Side-chain swaps in a minibinder against pyridoxamine 5'-phosphate oxidase

The target is pyridoxamine 5'-phosphate oxidase from Nocardioides: MSIPVDVADLPAAVAGFEQAFLLTTPRNGERAGRVKAVSVAPVVEGGRVRLPGPGRGTVLNVQDNPEATLLFAPTDPAAHSLLVDGRAEVDGDDVVLVATSAVLHRSHA

The starting minibinder is: MSKKEMILQLMILLKDIILDRGLLSGVPASEIESVTLTPIIPPADAADDPDADDADNSVTFNVKIKLKKN

Predicted structure:
């Protein structure tokens, strides 16, 4: 079950999570059809989320396909994950996710 | 958390998210019958691999989607 979260509420929504992964999906070349997950320490800046130094593979994926998802994983597997979808921008070695939507997602165990 | 634990956690979470929402798959969730995630293990000596510099805190998956039949 998914519960919509207003992007404006992201600072409060992320506060309960201890782990986040940036998910990127290249569209072109031999890497197409893959999902790369990298553990990140997000810095929420309003509707933007800064992801310091996620690595060259992630930067290349973002340059190829700027659509990305930030997954906040719960410590209790029965709890909700937070999924933040957006468009990613490269800023030097960092990635900045401009959030477009967010949901709390509960896995059915 | 060890990398093995991270990979296992991600396989569970991503499979469920793709089945429920389609997440980055390019396919609507309603058309998906099953999802298989296969972690890609980079060779230890792949100096050119852009994924080598963050291998400790990342994983890439091949994603295989089986679609529902009409």
């Amino acid at each position: 079950m998914s519960i919509p979260v207003d992007v404006a509420d992201l600072p409060a929504a992320v506060a309960g999570f201890e782990q986040a992964f940036l998910l990127t999906t290249p569209r072109n070349g031999e890497r197409a059809g893959r999902v790369k997950a990298v553990s990140v320490a997000p810095v929420v800046e309003g509707g933007r989320v800064r992801l310091p130094g996620p690595g060259r593979g992630t930067v290349l994926n973002v340059q190829d396909n700027p659509e990305a998802t930030l997954l906040f994983a719960p410590t209790d597997p029965a709890a909700h994950s937070l999924l933040v979808d957006g468009r990613a921008e490269v800023d030097g070695d960092d990635v900045v996710l401009v959030a477009t939507s967010a949901v709390l997602h509960r896995s059915h165990a | 958390m060890s990398k093995k634990e991270m990979i296992l956690q991600l396989m569970i979470l991503l499979k469920d998210i793709i089945l429920d929402r389609g997440l980055l798959s390019g396919v609507p969730a309603s058309e998906i019958e099953s999802v298989t995630l296969t972690p890609i293990i980079p060779p230890a000596d792949a100096a050119d691999d852009p994924d080598a510099d963050d291998a400790d805190n990342s994983v890439t998956f091949n994603v295989k989607i089986k679609l529902k039949k009409n």

All structures and binding effects here are computed rather than measured, with each verdict resting on how a structure predictor rates the interface.

The first mutant makes two swaps in the binder's first helix, Q9->I and L13->I. Q9 grazes target Q19, F21, A73 and P74, while L13 rests against target L71. Predicted affinity is about the same, so the starting design remains the incumbent, the best so far and the basis for the next mutant. I13 keeps the L71 contact and I9 has no stable partner, suggesting that the glutamine contributes little.

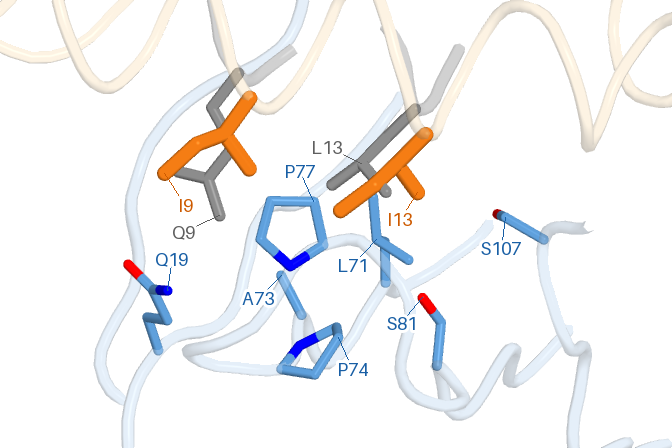
L13->I and Q9->I near target Q19, L71 and A73, with old side chains gray, new ones orange and target residues blue. Only one of the repeated predictions is pictured each time, with dashes for its possible hydrogen bonds; some don't hold up in repeat predictions, and the text doesn't count them.

Next come M1->N in a loop and L10->F, D16->V and D20->G in the first helix. M1 touches target Q19, L10 lies against target F21 and A37, and both aspartates hydrogen-bond to target H105, with D16 also bonding to target S107. Predicted affinity falls. N1 and G20 make no lasting contact, F10 trades A37 for target A73, and V16 meets H105 and S107 without hydrogen bonds. Lost polar contacts and a helix-loosening glycine could both contribute.

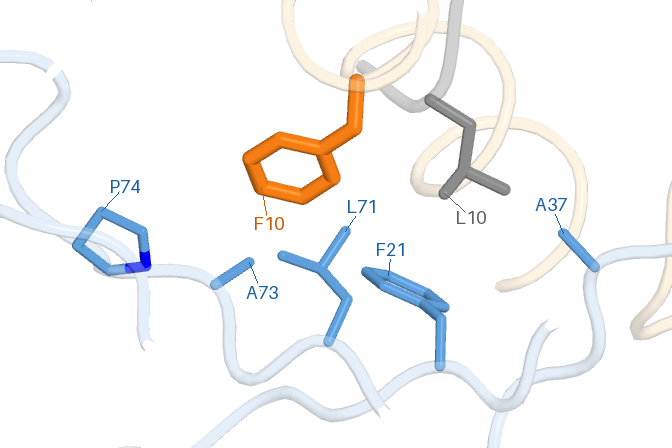
L10->F beside target F21, A37 and A73.

L13->G replaces the leucine against target L71, and D53->T replaces a second-helix aspartate that forms a salt bridge with target R56. The calculation disfavors the pair. Glycine has no side chain to reach L71, and neutral threonine only brushes R56, so either loss could be responsible.

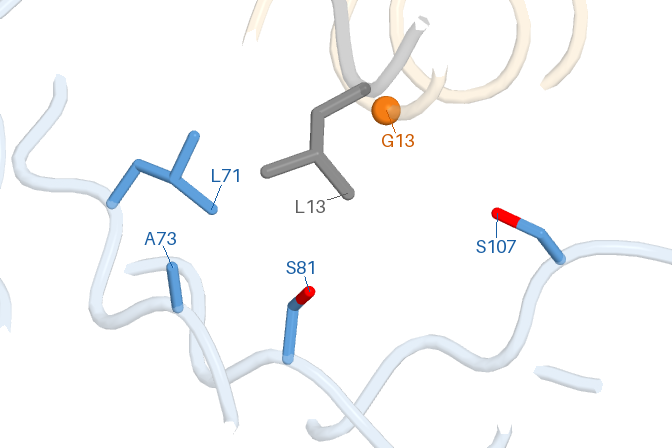
L13->G with target L71, A73 and S81.

Q9->F alters the lightly engaged glutamine, while L23->E changes a binder loop residue lying against target T69. Predicted affinity holds steady. F9 settles against target A73, but E23 has no stable partner and binder L10 loses target A37. The gain and losses may cancel, or all may be minor.

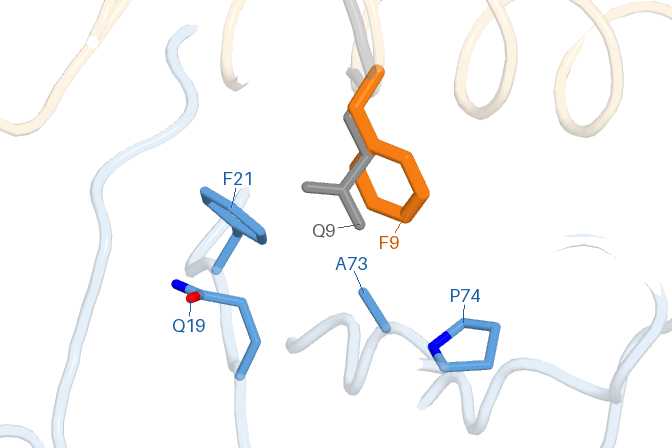
Q9->F near target F21, A73 and P74.

Another mutant combines L13->F, I17->V, L24->V and D54->Y. In the first helix, L13 touches target L71, and I17 touches target L71, L83 and H105. Loop residue L24 covers target L23 and T25, and second-helix D54 pairs with target K36. The result is a predicted loss. F13 shifts to target A73, P74 and P77, V17 retains only L83, V24 just reaches T25, and Y54 loses the salt bridge. Shorter hydrophobic side chains and the missing charge plausibly loosen the fit.

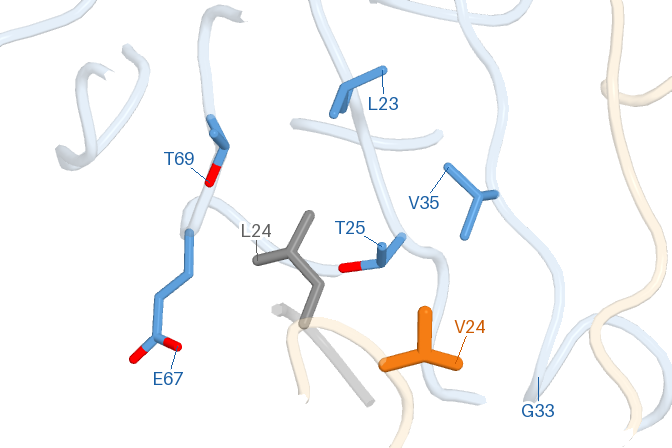
L24->V with target L23, T25 and V35.

L23->K changes the binder leucine against target T69, and T60->V changes a strand residue against target R34. Predicted affinity rises, and this mutant becomes the incumbent. K23 sits at the fringe of target D85, and V60 contacts target K36 as well as R34, although binder D20 loses its hydrogen bond to target H105. Valine suits strands and may fit the hydrocarbon stems of those basic residues, while lysine may complement D85. Neither swap can be credited alone.

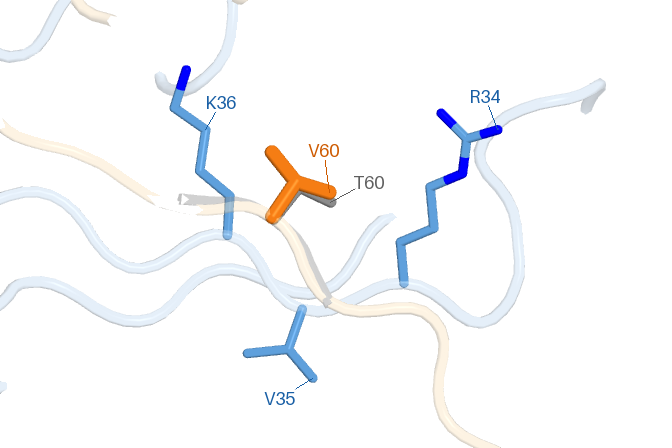
T60->V alongside target R34, V35 and K36.

On this background, Q9->P replaces the helix residue skimming target Q19, A73 and P74, and A55->D changes a loop residue with no stable contact. The pair is predicted to destabilize the complex. Neither new residue engages the target, and binder L10 and L13 lose target A37 and L71, respectively. Since position 9 tolerates isoleucine and phenylalanine, helix distortion by proline is a likely cause.

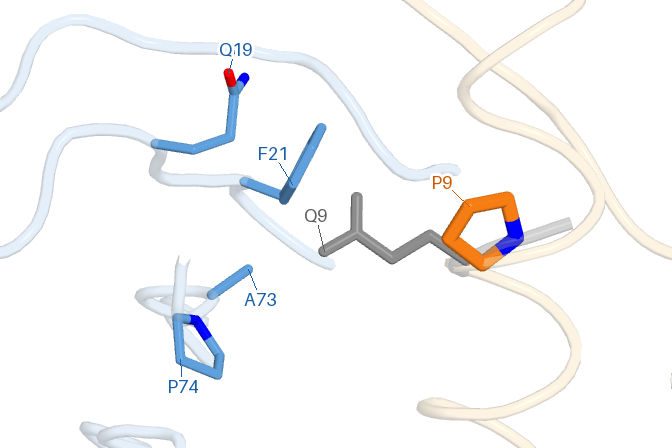
Q9->P near target Q19, A73 and P74.

D16->I, R21->K, I40->R and D51->N come together. In the first helix, D16 touches target S107, and R21 pairs with target D85 while leaning on target V103. Loop residue I40 meets target R34, and second-helix D51 forms salt bridges with target R31 and K36. Predicted affinity is lower. I16 keeps S107, K21 moves to target S2 and H105, N51 disengages, and R40 puts a positive charge beside R34. Repulsion and lost ion pairs probably outweigh a new bridge from binder K23 to D85.

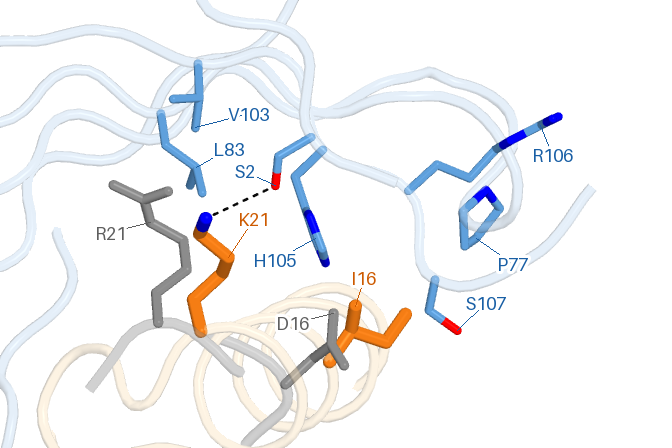
R21->K and D16->I with target S2, V103, H105 and S107.

L13->Q and D20->N put amides in the first helix, where L13 meets target L71 and D20 touches target H105 and hydrogen-bonds to target H108. The calculation shows no clear preference. N20 loses those contacts, but Q13 stays against L71 and adds a hydrogen bond to target S81. Position 13 seems to need a medium-sized side chain more than a strictly hydrophobic one.

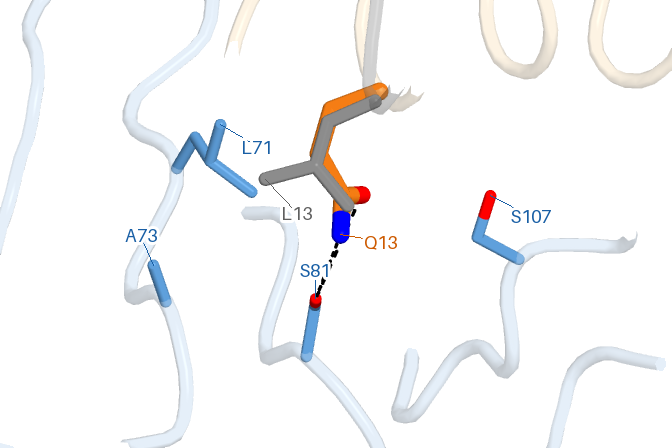
L13->Q beside target L71 and S81.

The next mutant carries D16->W, D51->Y, D53->E and V59->K. D16 touches target S107, D51 pairs with target R31 and K36, D53 pairs with target R56, and strand residue V59 bonds backbone to backbone with target A37. Predicted affinity falls sharply. W16 lies against target L83 and H105, and K59 keeps the backbone bond. Y51 exchanges its salt bridges for contact with target L60, while E53 and binder P50 lose their partners, suggesting that the second helix is dislodged.

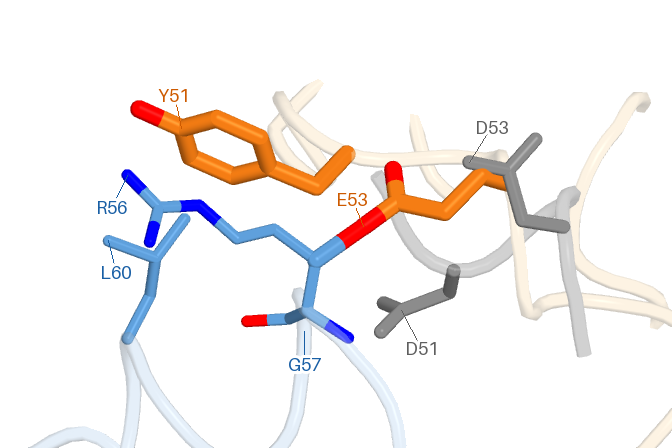
D51->Y and D53->E near target R56, G57 and L60, with the old binder overlaid on the new pose.

M11->S and D16->S both lie in the first helix, where M11 has no stable target contact and D16 touches target S107. The calculation favors this mutant, making it the new incumbent. S11 remains unengaged, while S16 keeps S107 and hydrogen-bonds to target H105. A small hydroxyl side chain may suit this polar spot, though an indirect contribution from S11 is possible.

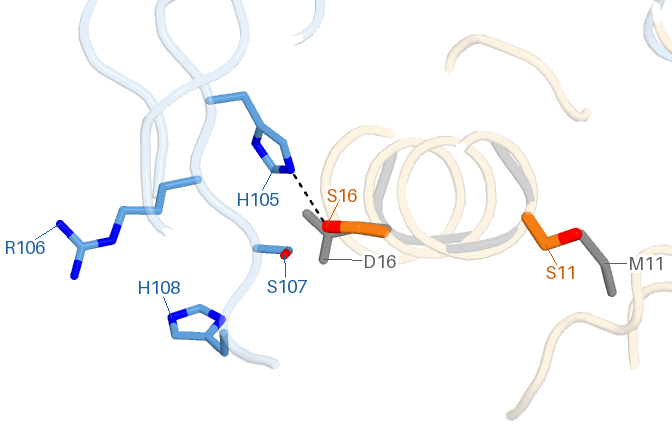
D16->S and M11->S with target H105 and S107.

G26->Y changes a loop glycine that grazes target R27, and V60->I enlarges the valine against target R34 and K36. A large predicted loss follows. I60 keeps both partners and Y26 only brushes target R31. Binder I17 gains target L71 and H105, but binder K23 and L24 lose their hold on target D85, L23 and T25. The loop may need glycine's flexibility, or the extra bulk at position 60 may shift the fit.

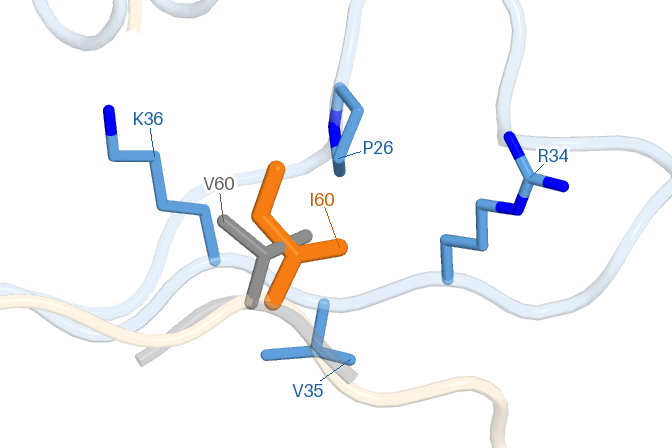
V60->I beside target P26, R34 and K36.

D54->E lengthens the acid paired with target K36, and S58->A trims a strand residue touching target V38. Predicted affinity drops. E54 keeps the salt bridge and bonds to the backbone of target G57, while A58 makes only glancing contact. Binder P50 loses target R56 and G57, and binder D51 trades target R31 for R34, so the longer acid may displace its own helix.

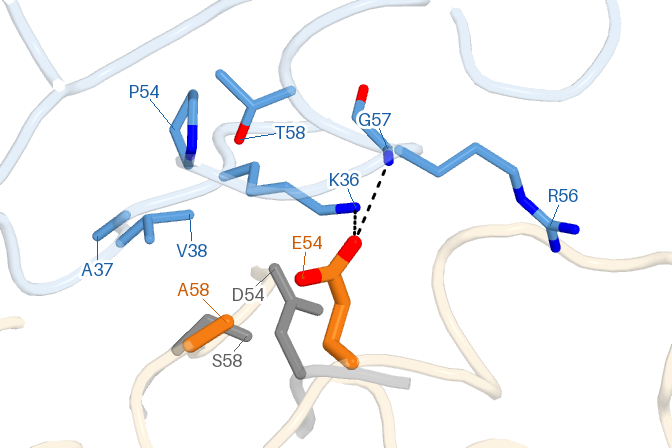
D54->E and S58->A with target K36, V38 and G57.

L24->D and V60->L follow. Binder L24 covers target L23 and T25 and bonds through its backbone to target R27, while V60 meets target R34 and K36. This mutant is strongly disfavored by the calculation. D24 scarcely reaches T25, and L60 exchanges R34 for target P26. Putting a charge on a hydrophobic patch is probably costly, and leucine may fit the strand less well than valine.

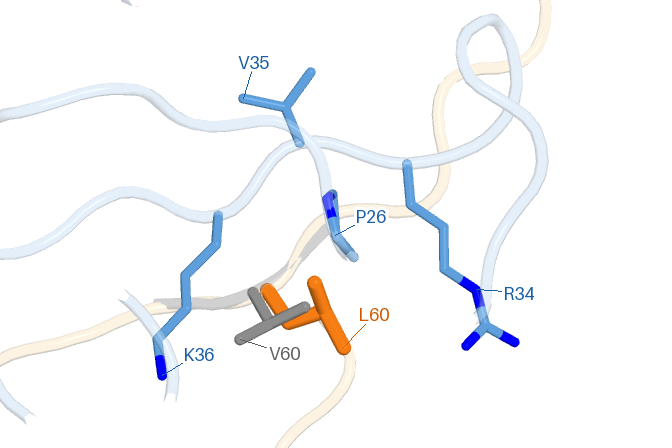
V60->L near target P26, R34 and K36.

L14->W enlarges a first-helix residue resting on target L23, and D54->K reverses the charge facing target K36. Predicted affinity is far lower. W14 keeps that contact and reaches target T69, but K54 has no partner, binder R21 loses target L83 and D85, and binder L24 loses target T25. Charge repulsion and crowding by tryptophan are both plausible causes.

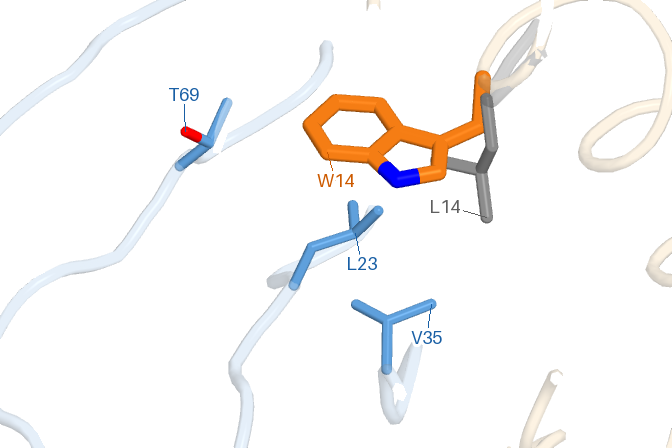
L14->W with target L23, V35 and T69.

Another mutant joins the loop swaps P42->Y and A47->P with D53->E in the second helix and N62->D in the strand. In the incumbent, N62 skims target G33 and R34, and the other three have no stable contact. The set is predicted to stabilize the complex and is carried forward. E53 forms a salt bridge with target R56, Y42 and D62 lightly touch R34, and P47 stays unengaged. Binder N57 gains a hydrogen bond to target S39, while binder P50 loses its bond to target G57. Glutamate's reach may help, but the same swap appears in an earlier large predicted loss, so any benefit probably depends on its neighbors.

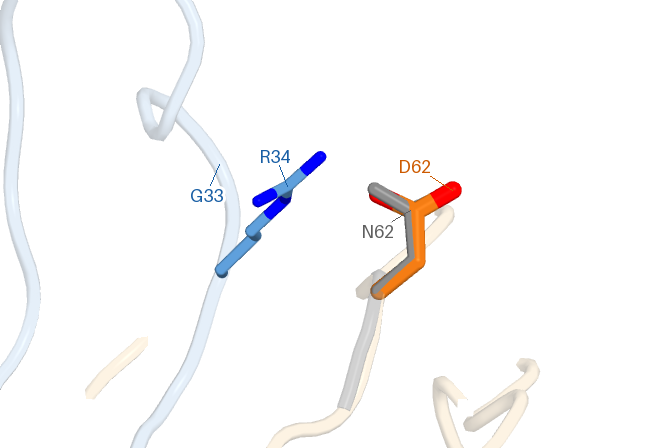
N62->D beside target G33 and R34.

This mutant is the best design overall, with predicted affinity far higher than at the start. It carries M11->S, D16->S, L23->K, P42->Y, A47->P, D53->E, T60->V and N62->D.

Its sequence is: MSKKEMILQLSILLKSIILDRGKLSGVPASEIESVTLTPIIYPADAPDDPDAEDADNSVVFDVKIKLKKN

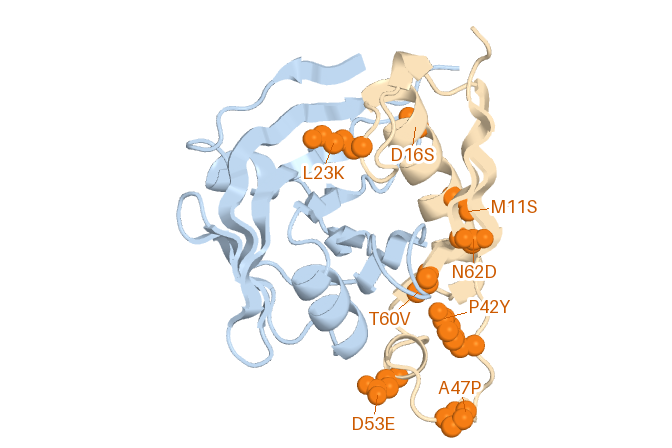
The final complex, with the target pale blue, the binder pale orange and side chains that differ from the start as orange spheres.

Against this target, the predictions favor aliphatic side chains at binder L10, L14, I17 and L24, covering target F21, A37, L23 and L83. Position 13 accepts leucine, isoleucine or glutamine against target L71. At the polar edge, they favor a small hydrogen-bonding S16 by target H105 and retain R21 opposite target D85. Binder N57, V59, F61 and V63 pair through their backbones with the target stretch from G33 to S39, with compact valine preferred at position 60. Acidic D51, E53 and D54 complement target R31, K36 and R56.

Because every mutant combines swaps, these individual preferences remain inferences. The calculations disfavor designs that put proline or glycine in the first helix, place aromatics at positions 10, 13, 14, 16 or 26, shorten or charge L24, enlarge V60, remove the charge at 51, replace D54, or bring a positive side chain up to target R34.